# Mutating a nanobody against a RelE/StbE toxin

The target, a RelE/StbE family mRNA interferase toxin from a Bacteroidota type II toxin-antitoxin system: MHMYSIEFTRNALKSLKKIDLVYQRLIIEKIEALQINPHESGNVKALKGVSGYYRLRVADYRVIYELNNNMLVILIIDINHRKDVYR

The starting nanobody: EVQLVESGGGVVQPGGSLRLSCAASGFTDDDYNMYWYRQAAGIERELIASISYNGNTYYVDSVKGRFTISRDNSENTMYLQMNSLRAEDTGLYYCAAIDFSERPLRVSRYWGQGTLVTVSS

The site is mostly helical, with an adjoining strand. It mixes hydrophobic target residues (Phe8, Leu13, Leu16, Leu21, Val22, Ile28) with polar and charged ones (Arg10, Lys17, Gln24, Arg25, Glu29, Glu32).

All structures and binding outcomes here are computed predictions, not assay measurements. Each step mutates the best design so far, called the reference. Residues belong to the nanobody unless marked as the target's, and numbering is sequential along each chain.

## Step 1: p.Pro104Arg + p.Arg109Thr

What happens when CDR3 gains one arginine and loses another?

Result: The variant is predicted to bind better and becomes the reference. Thr109 replaces the salt bridge to target Glu32 with a hydrogen bond, while position 104 makes no lasting contact either way. Glu102 moves its salt bridge from target Arg10 to Lys17 and meets target Leu13. Leu105 gains a backbone-to-backbone hydrogen bond with target Phe8. The loop may sit better, but neither mutation can be credited alone.

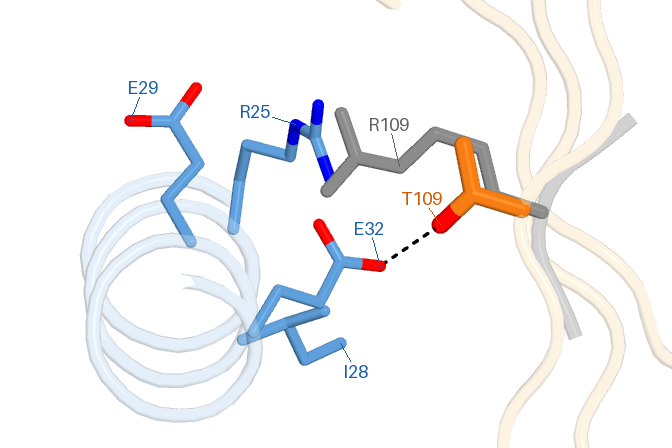
Close-up of p.Arg109Thr (old side chain gray, new orange) with target Arg25, Ile28, Glu29 and Glu32 (blue). Dashes in these pictures mark polar contacts in a single prediction; some don't hold up in repeat predictions, and the text doesn't count them.

## Step 2: p.Ser52Phe + p.Tyr58Ile

Does CDR2 suit more hydrophobic side chains?

Result: The pair underperforms badly in silico and is dropped. In the reference, Ser52 rests against target Leu21 and Tyr58 against target Val22. The variant has no reliable pose, so crowding by phenylalanine is only a possibility.

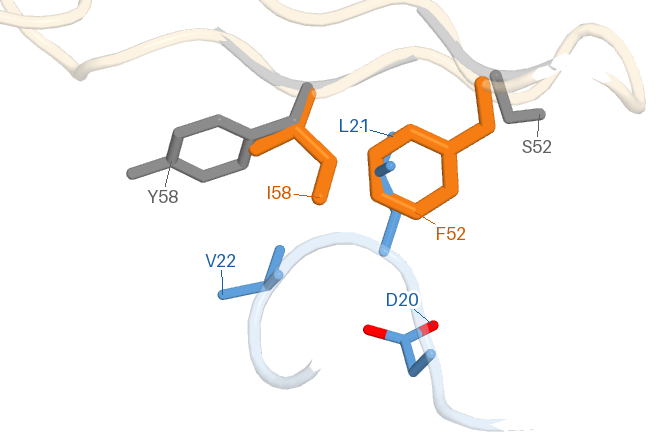
Mutations p.Ser52Phe + p.Tyr58Ile, overlaid on the earlier pose, with target Asp20, Leu21 and Val22.

## Step 3: p.Asn56Asp + p.Ile98Leu + p.Glu102Asp

What do three conservative mutations do?

Result: They outperform the reference in silico and are carried forward. Leu98 keeps target Ile28 but trades target Arg25 for Gln24. The shorter Asp102 retains the salt bridge to target Lys17 and leaves target Leu13. Position 56 still only grazes target Leu21. Elsewhere, Thr109 gains a hydrogen bond to target Arg25, and Phe100 loses target Ile28.

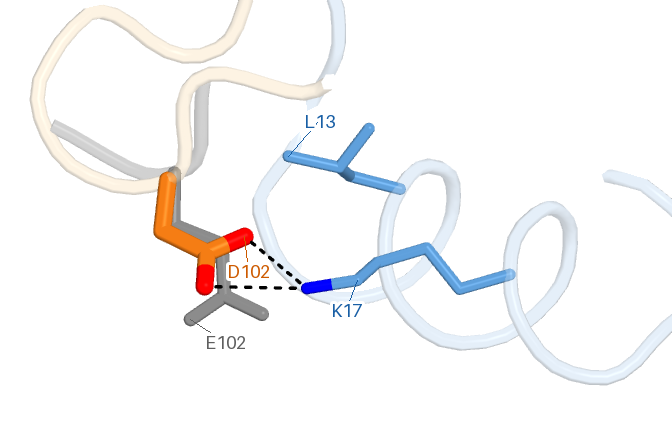
Mutation p.Glu102Asp with target Leu13 and Lys17.

## Step 4: p.Asp31Pro + p.Tyr58Glu + p.Asp102Thr + p.Leu105Tyr

How does changing all three loops play out?

Result: Predicted binding is far worse, and the reference stays. No dependable pose emerges. Threonine cannot reproduce Asp102's salt bridge to target Lys17, and the packing of Tyr58 on target Val22 and Leu105 on target Arg10 may also suffer. Asp31 has little contact to lose.

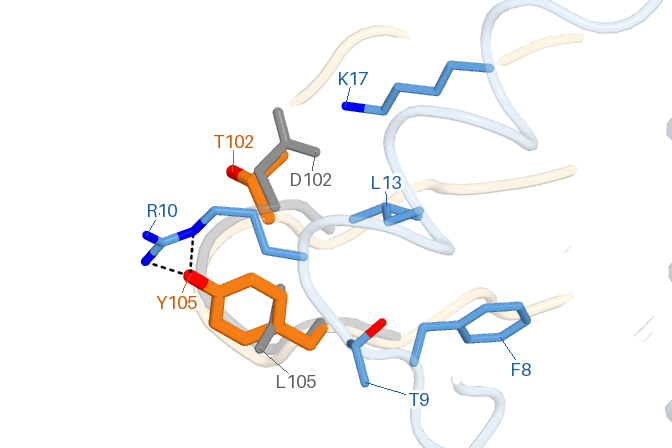
Mutations p.Asp102Thr + p.Leu105Tyr with target Phe8, Arg10, Leu13 and Lys17.

## Step 5: p.Ser50Ile + p.Thr109Ile

Can isoleucine replace two small polar residues?

Result: The variant greatly underperforms in silico and is discarded. It cannot be placed reliably. Ile109 lacks the hydroxyl that Thr109 offers target Arg25 and Glu32, and Ile50 may crowd target Leu21, where serine fits.

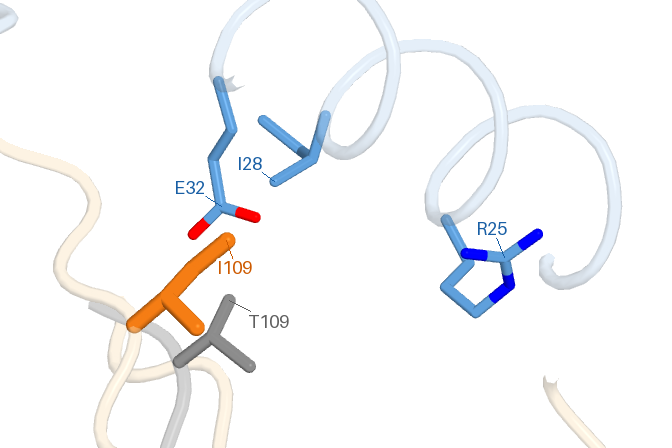
Mutation p.Thr109Ile with target Arg25, Ile28 and Glu32.

## Step 6: p.Leu98Ile + p.Asp102Glu

What if two mutations from step 3 are reversed?

Result: Predicted binding is about the same, so the reference stands. Ile98 regains target Arg25, Glu102 target Leu13, and Phe100 target Ile28, while Thr109 loses its hydrogen bond to target Arg25. The arrangements seem interchangeable. This points to the retained Asp56 as the source of step 3's gain, though its marginal contact does not explain why.

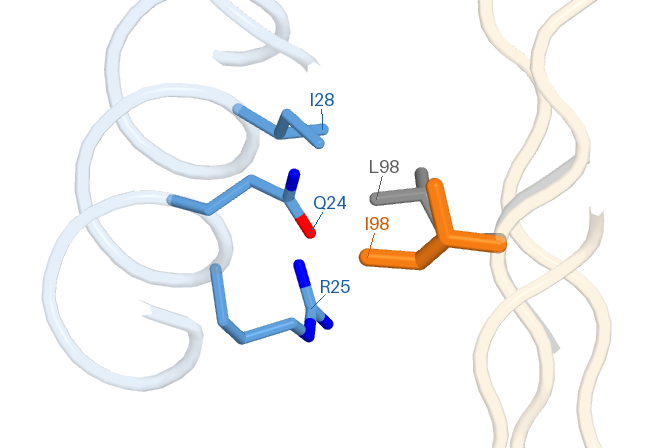
Mutation p.Leu98Ile with target Gln24, Arg25 and Ile28.

## Step 7: p.Thr57Ile + p.Ser101Asp

What comes of an isoleucine in CDR2 and another acid in CDR3?

Result: This design is predicted to bind better and takes over as the reference. Before and after, position 57 has no stable contact and position 101 only brushes target Leu13. The contacts leave the gain unexplained.

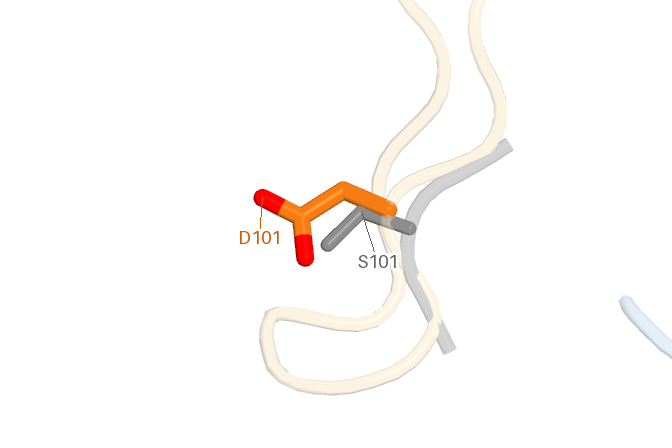
Mutation p.Ser101Asp, with no target residue close enough to draw.

## Step 8: p.Asp29Val + p.Asn54Asp

Does moving a negative charge from CDR1 to CDR2 matter?

Result: The pair underperforms in silico and is not kept. Neither position steadily engages the target in either design, so the contacts offer no reason.

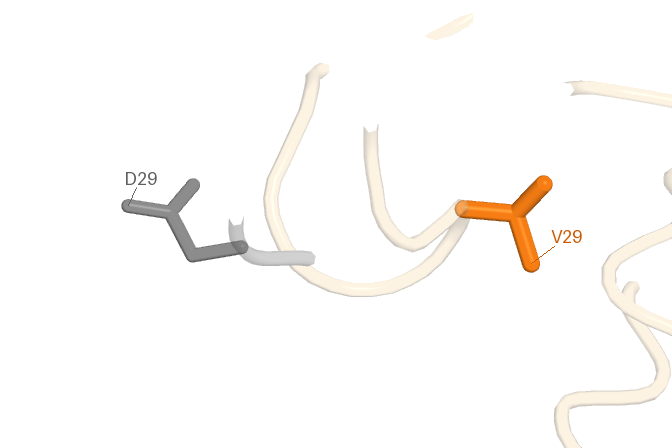
Mutation p.Asp29Val, with the old binder overlaid on the new pose and no target residue nearby.

## Step 9: p.Asp56Ile + p.Leu105Ile + p.Val107Met + p.Thr109Trp

How do four hydrophobic replacements fare?

Result: They are predicted to bind far worse, leaving the reference unchanged. There is no trustworthy pose. In the reference, Leu105 bonds to the backbone of target Phe8, Val107 lies against target Phe8 and Ile28, and Thr109 bonds to target Arg25 and Glu32. Added bulk could disrupt this stretch, and losing Asp56 may contribute.

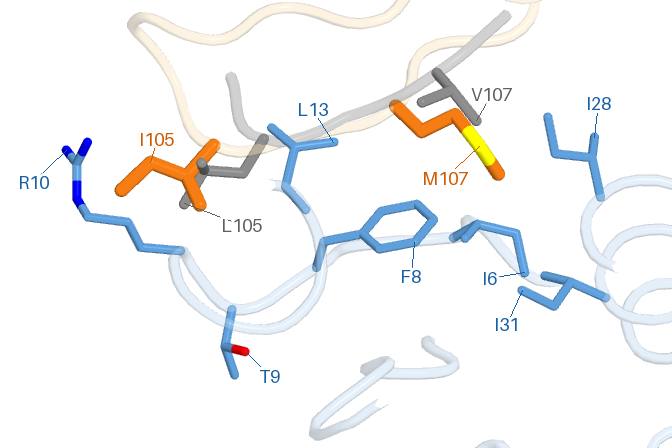
Mutations p.Leu105Ile + p.Val107Met with target Phe8, Arg10, Leu13 and Ile28.

## Step 10: p.Tyr32Arg + p.Tyr53Asp

What if two tyrosines become charged residues?

Result: The variant underperforms in silico and is set aside. Neither the old nor the new side chains hold a target contact, so the cause is unclear.

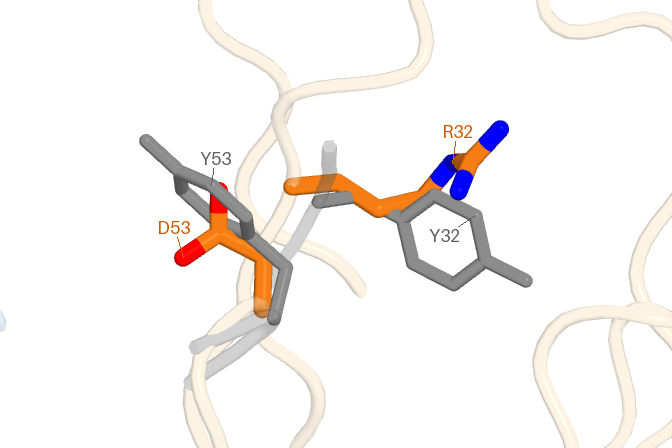
Mutations p.Tyr32Arg + p.Tyr53Asp, with no target residue in drawing range.

## Step 11: p.Tyr35Trp + p.Leu98Phe

Do larger aromatic side chains suit these positions?

Result: Predicted binding is much worse, and both are dropped. Trp35 adds target Leu21 to its contact with target Arg25, and Phe98 touches target Arg25 as well as Ile28. However, Tyr37 and Thr109 lose their hydrogen bonds to that arginine. The extra packing apparently fails to repay the lost polar contacts.

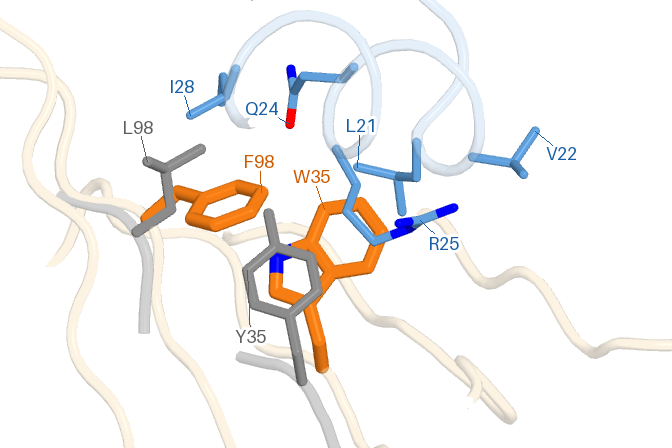
Mutations p.Tyr35Trp + p.Leu98Phe with target Leu21, Arg25 and Ile28.

## Step 12: p.Tyr35His + p.Phe100Lys

What happens when two aromatic positions turn more polar?

Result: The design underperforms heavily in silico, so the reference holds. His35 still meets target Arg25, and Tyr37 gains target Glu29. Lys100 hydrogen-bonds to target Gln24 but loses phenylalanine's packing on target Leu13 and Leu16. That loss, with a positive charge now beside target Lys17, plausibly contributes.

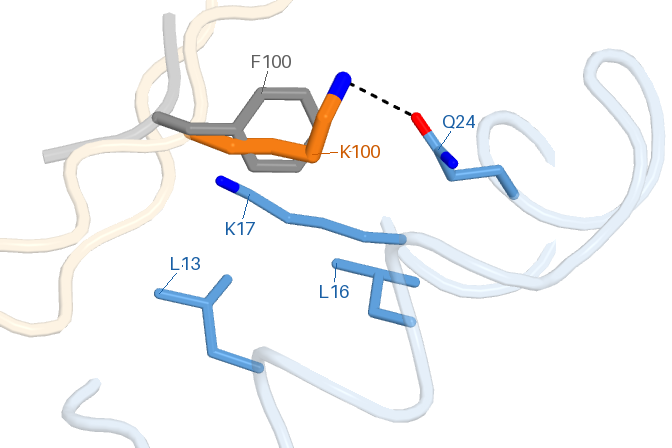
Mutation p.Phe100Lys with target Leu13, Leu16, Lys17 and Gln24.

## Step 13: p.Ile51Tyr + p.Thr109Val

How does a new CDR2 ring combine with valine in CDR3?

Result: The combination is predicted to bind far worse and is rejected. No convincing pose is found. Valine matches threonine's shape but lacks its hydroxyl for target Arg25 and Glu32. Ile51 hardly reaches target Leu21, though tyrosine there might disturb the nanobody's own packing.

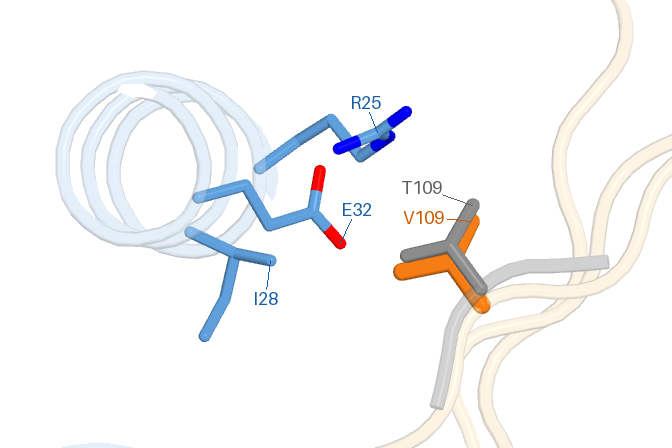
Mutation p.Thr109Val with target Arg25, Ile28 and Glu32.

## Step 14: p.Asp99Glu + p.Thr109Ser

What if size changes while functional groups stay?

Result: The pair underperforms in silico and is not adopted. Ser109 preserves the hydrogen bonds to target Arg25 and Glu32 but no longer packs against that arginine, which Leu98 now touches. Position 99 stays out of steady contact. Threonine's methyl group may therefore be useful.

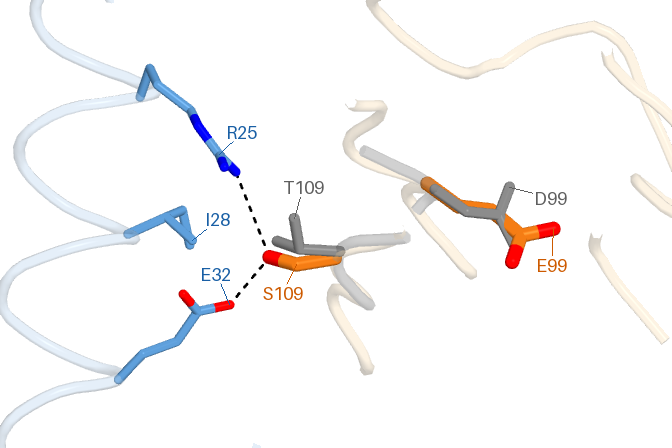
Mutations p.Asp99Glu + p.Thr109Ser with target Arg25, Ile28 and Glu32.

## Step 15: p.Tyr35Phe + p.Ile51Val + p.Asp102Gln

What follows from trimming two residues and neutralizing another?

Result: Binding is predicted to be worse, and the reference remains. Phe35 keeps its packing on target Arg25, joined by Tyr37, and position 51 stays marginal. Gln102 touches target Leu13 but gives up the salt bridge to target Lys17, a likely cost.

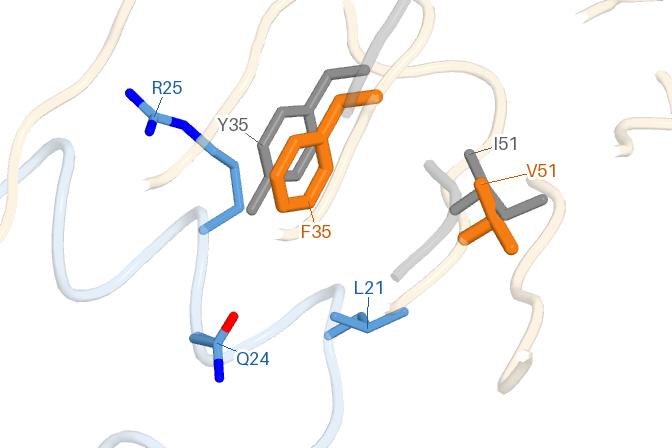
Mutations p.Tyr35Phe + p.Ile51Val with target Leu21, Gln24 and Arg25.

## Step 16: p.Asn33Trp + p.Asp102Leu

Can hydrophobic residues stand in for an amide and an acid?

Result: The variant underperforms by a wide margin in silico and is discarded. Its pose is uncertain. Asn33 normally sits against target Leu21 and hydrogen-bonds to target Gln24, where tryptophan may not fit. Leu102 has no charge to pair with target Lys17.

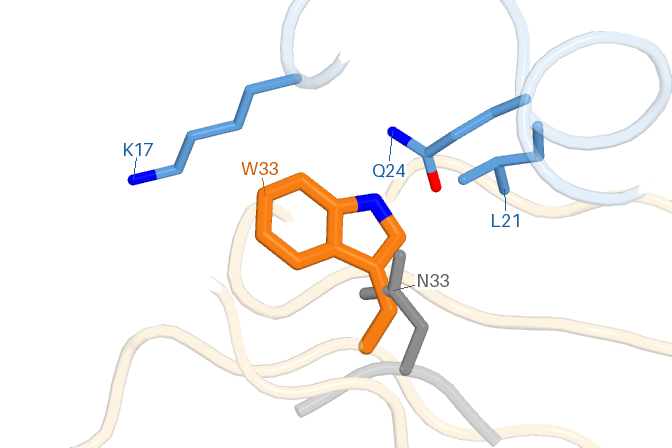
Mutation p.Asn33Trp with target Lys17, Leu21 and Gln24.

## Step 17: p.Asp29Val + p.Tyr32Arg + p.Asp99Glu + p.Ser108Asn

How do three previously tried mutations behave alongside a new one?

Result: Together they outperform the reference in silico and are kept. None of these positions steadily contacts the target before or after, and Tyr37's new packing on target Glu29 explains little by itself. The repeated mutations lose with other partners in steps 8, 10 and 14, so a group's outcome is no verdict on each member.

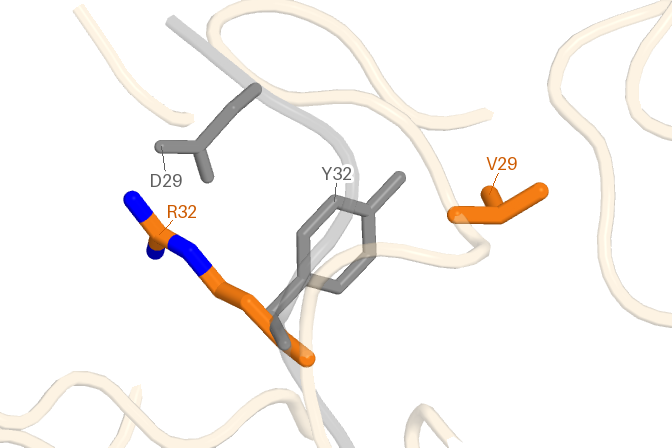
Mutations p.Asp29Val + p.Tyr32Arg, with the old binder overlaid on the new pose and no target residue nearby.

## The final design

The best design combines steps 1, 3, 7 and 17: EVQLVESGGGVVQPGGSLRLSCAASGFTVDDRNMYWYRQAAGIERELIASISYNGDIYYVDSVKGRFTISRDNSENTMYLQMNSLRAEDTGLYYCAALEFDDRRLRVNTYWGQGTLVTVSS

It is predicted to bind far better than the starting nanobody, with a confidently modelled interface.

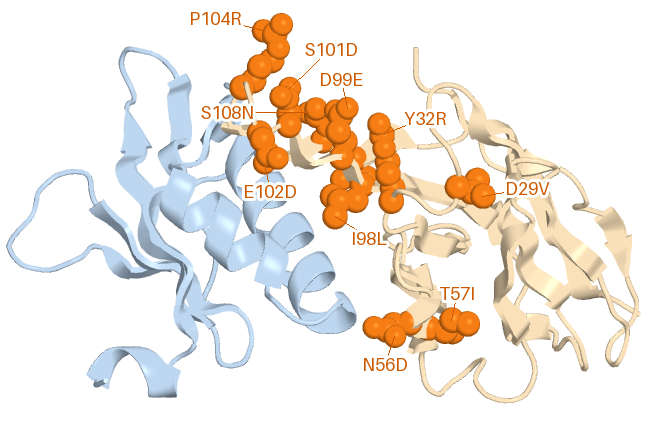
The final complex, with the target pale blue, the binder pale orange and side chains that differ from the start as orange spheres.

## What this target wants

In CDR3, the predictions favor hydrophobic packing: Phe100 on target Leu13 and Leu16, leucine or isoleucine at 98 on target Ile28, and Val107 on target Phe8 and Ile28. Polar contacts surround these. An acid at 102 pairs with target Lys17, Leu105 bonds to the backbone of target Phe8, and Thr109 bonds to target Arg25 and Glu32. The final model also pairs Arg106 with target Glu7.

Elsewhere, the favored design keeps small residues at 33, 50 and 52 around target Leu21, Tyr58 on target Val22, Tyr35 on target Arg25, and Tyr37 hydrogen-bonded to target Arg25 and Glu29.

The predictions disfavor hydrophobic residues at 109, neutral ones at 102, lysine at 100, and extra bulk around target Leu21 and Arg25. These lessons are inferred from grouped mutations, and positions without target contacts can also shift predicted binding in either direction.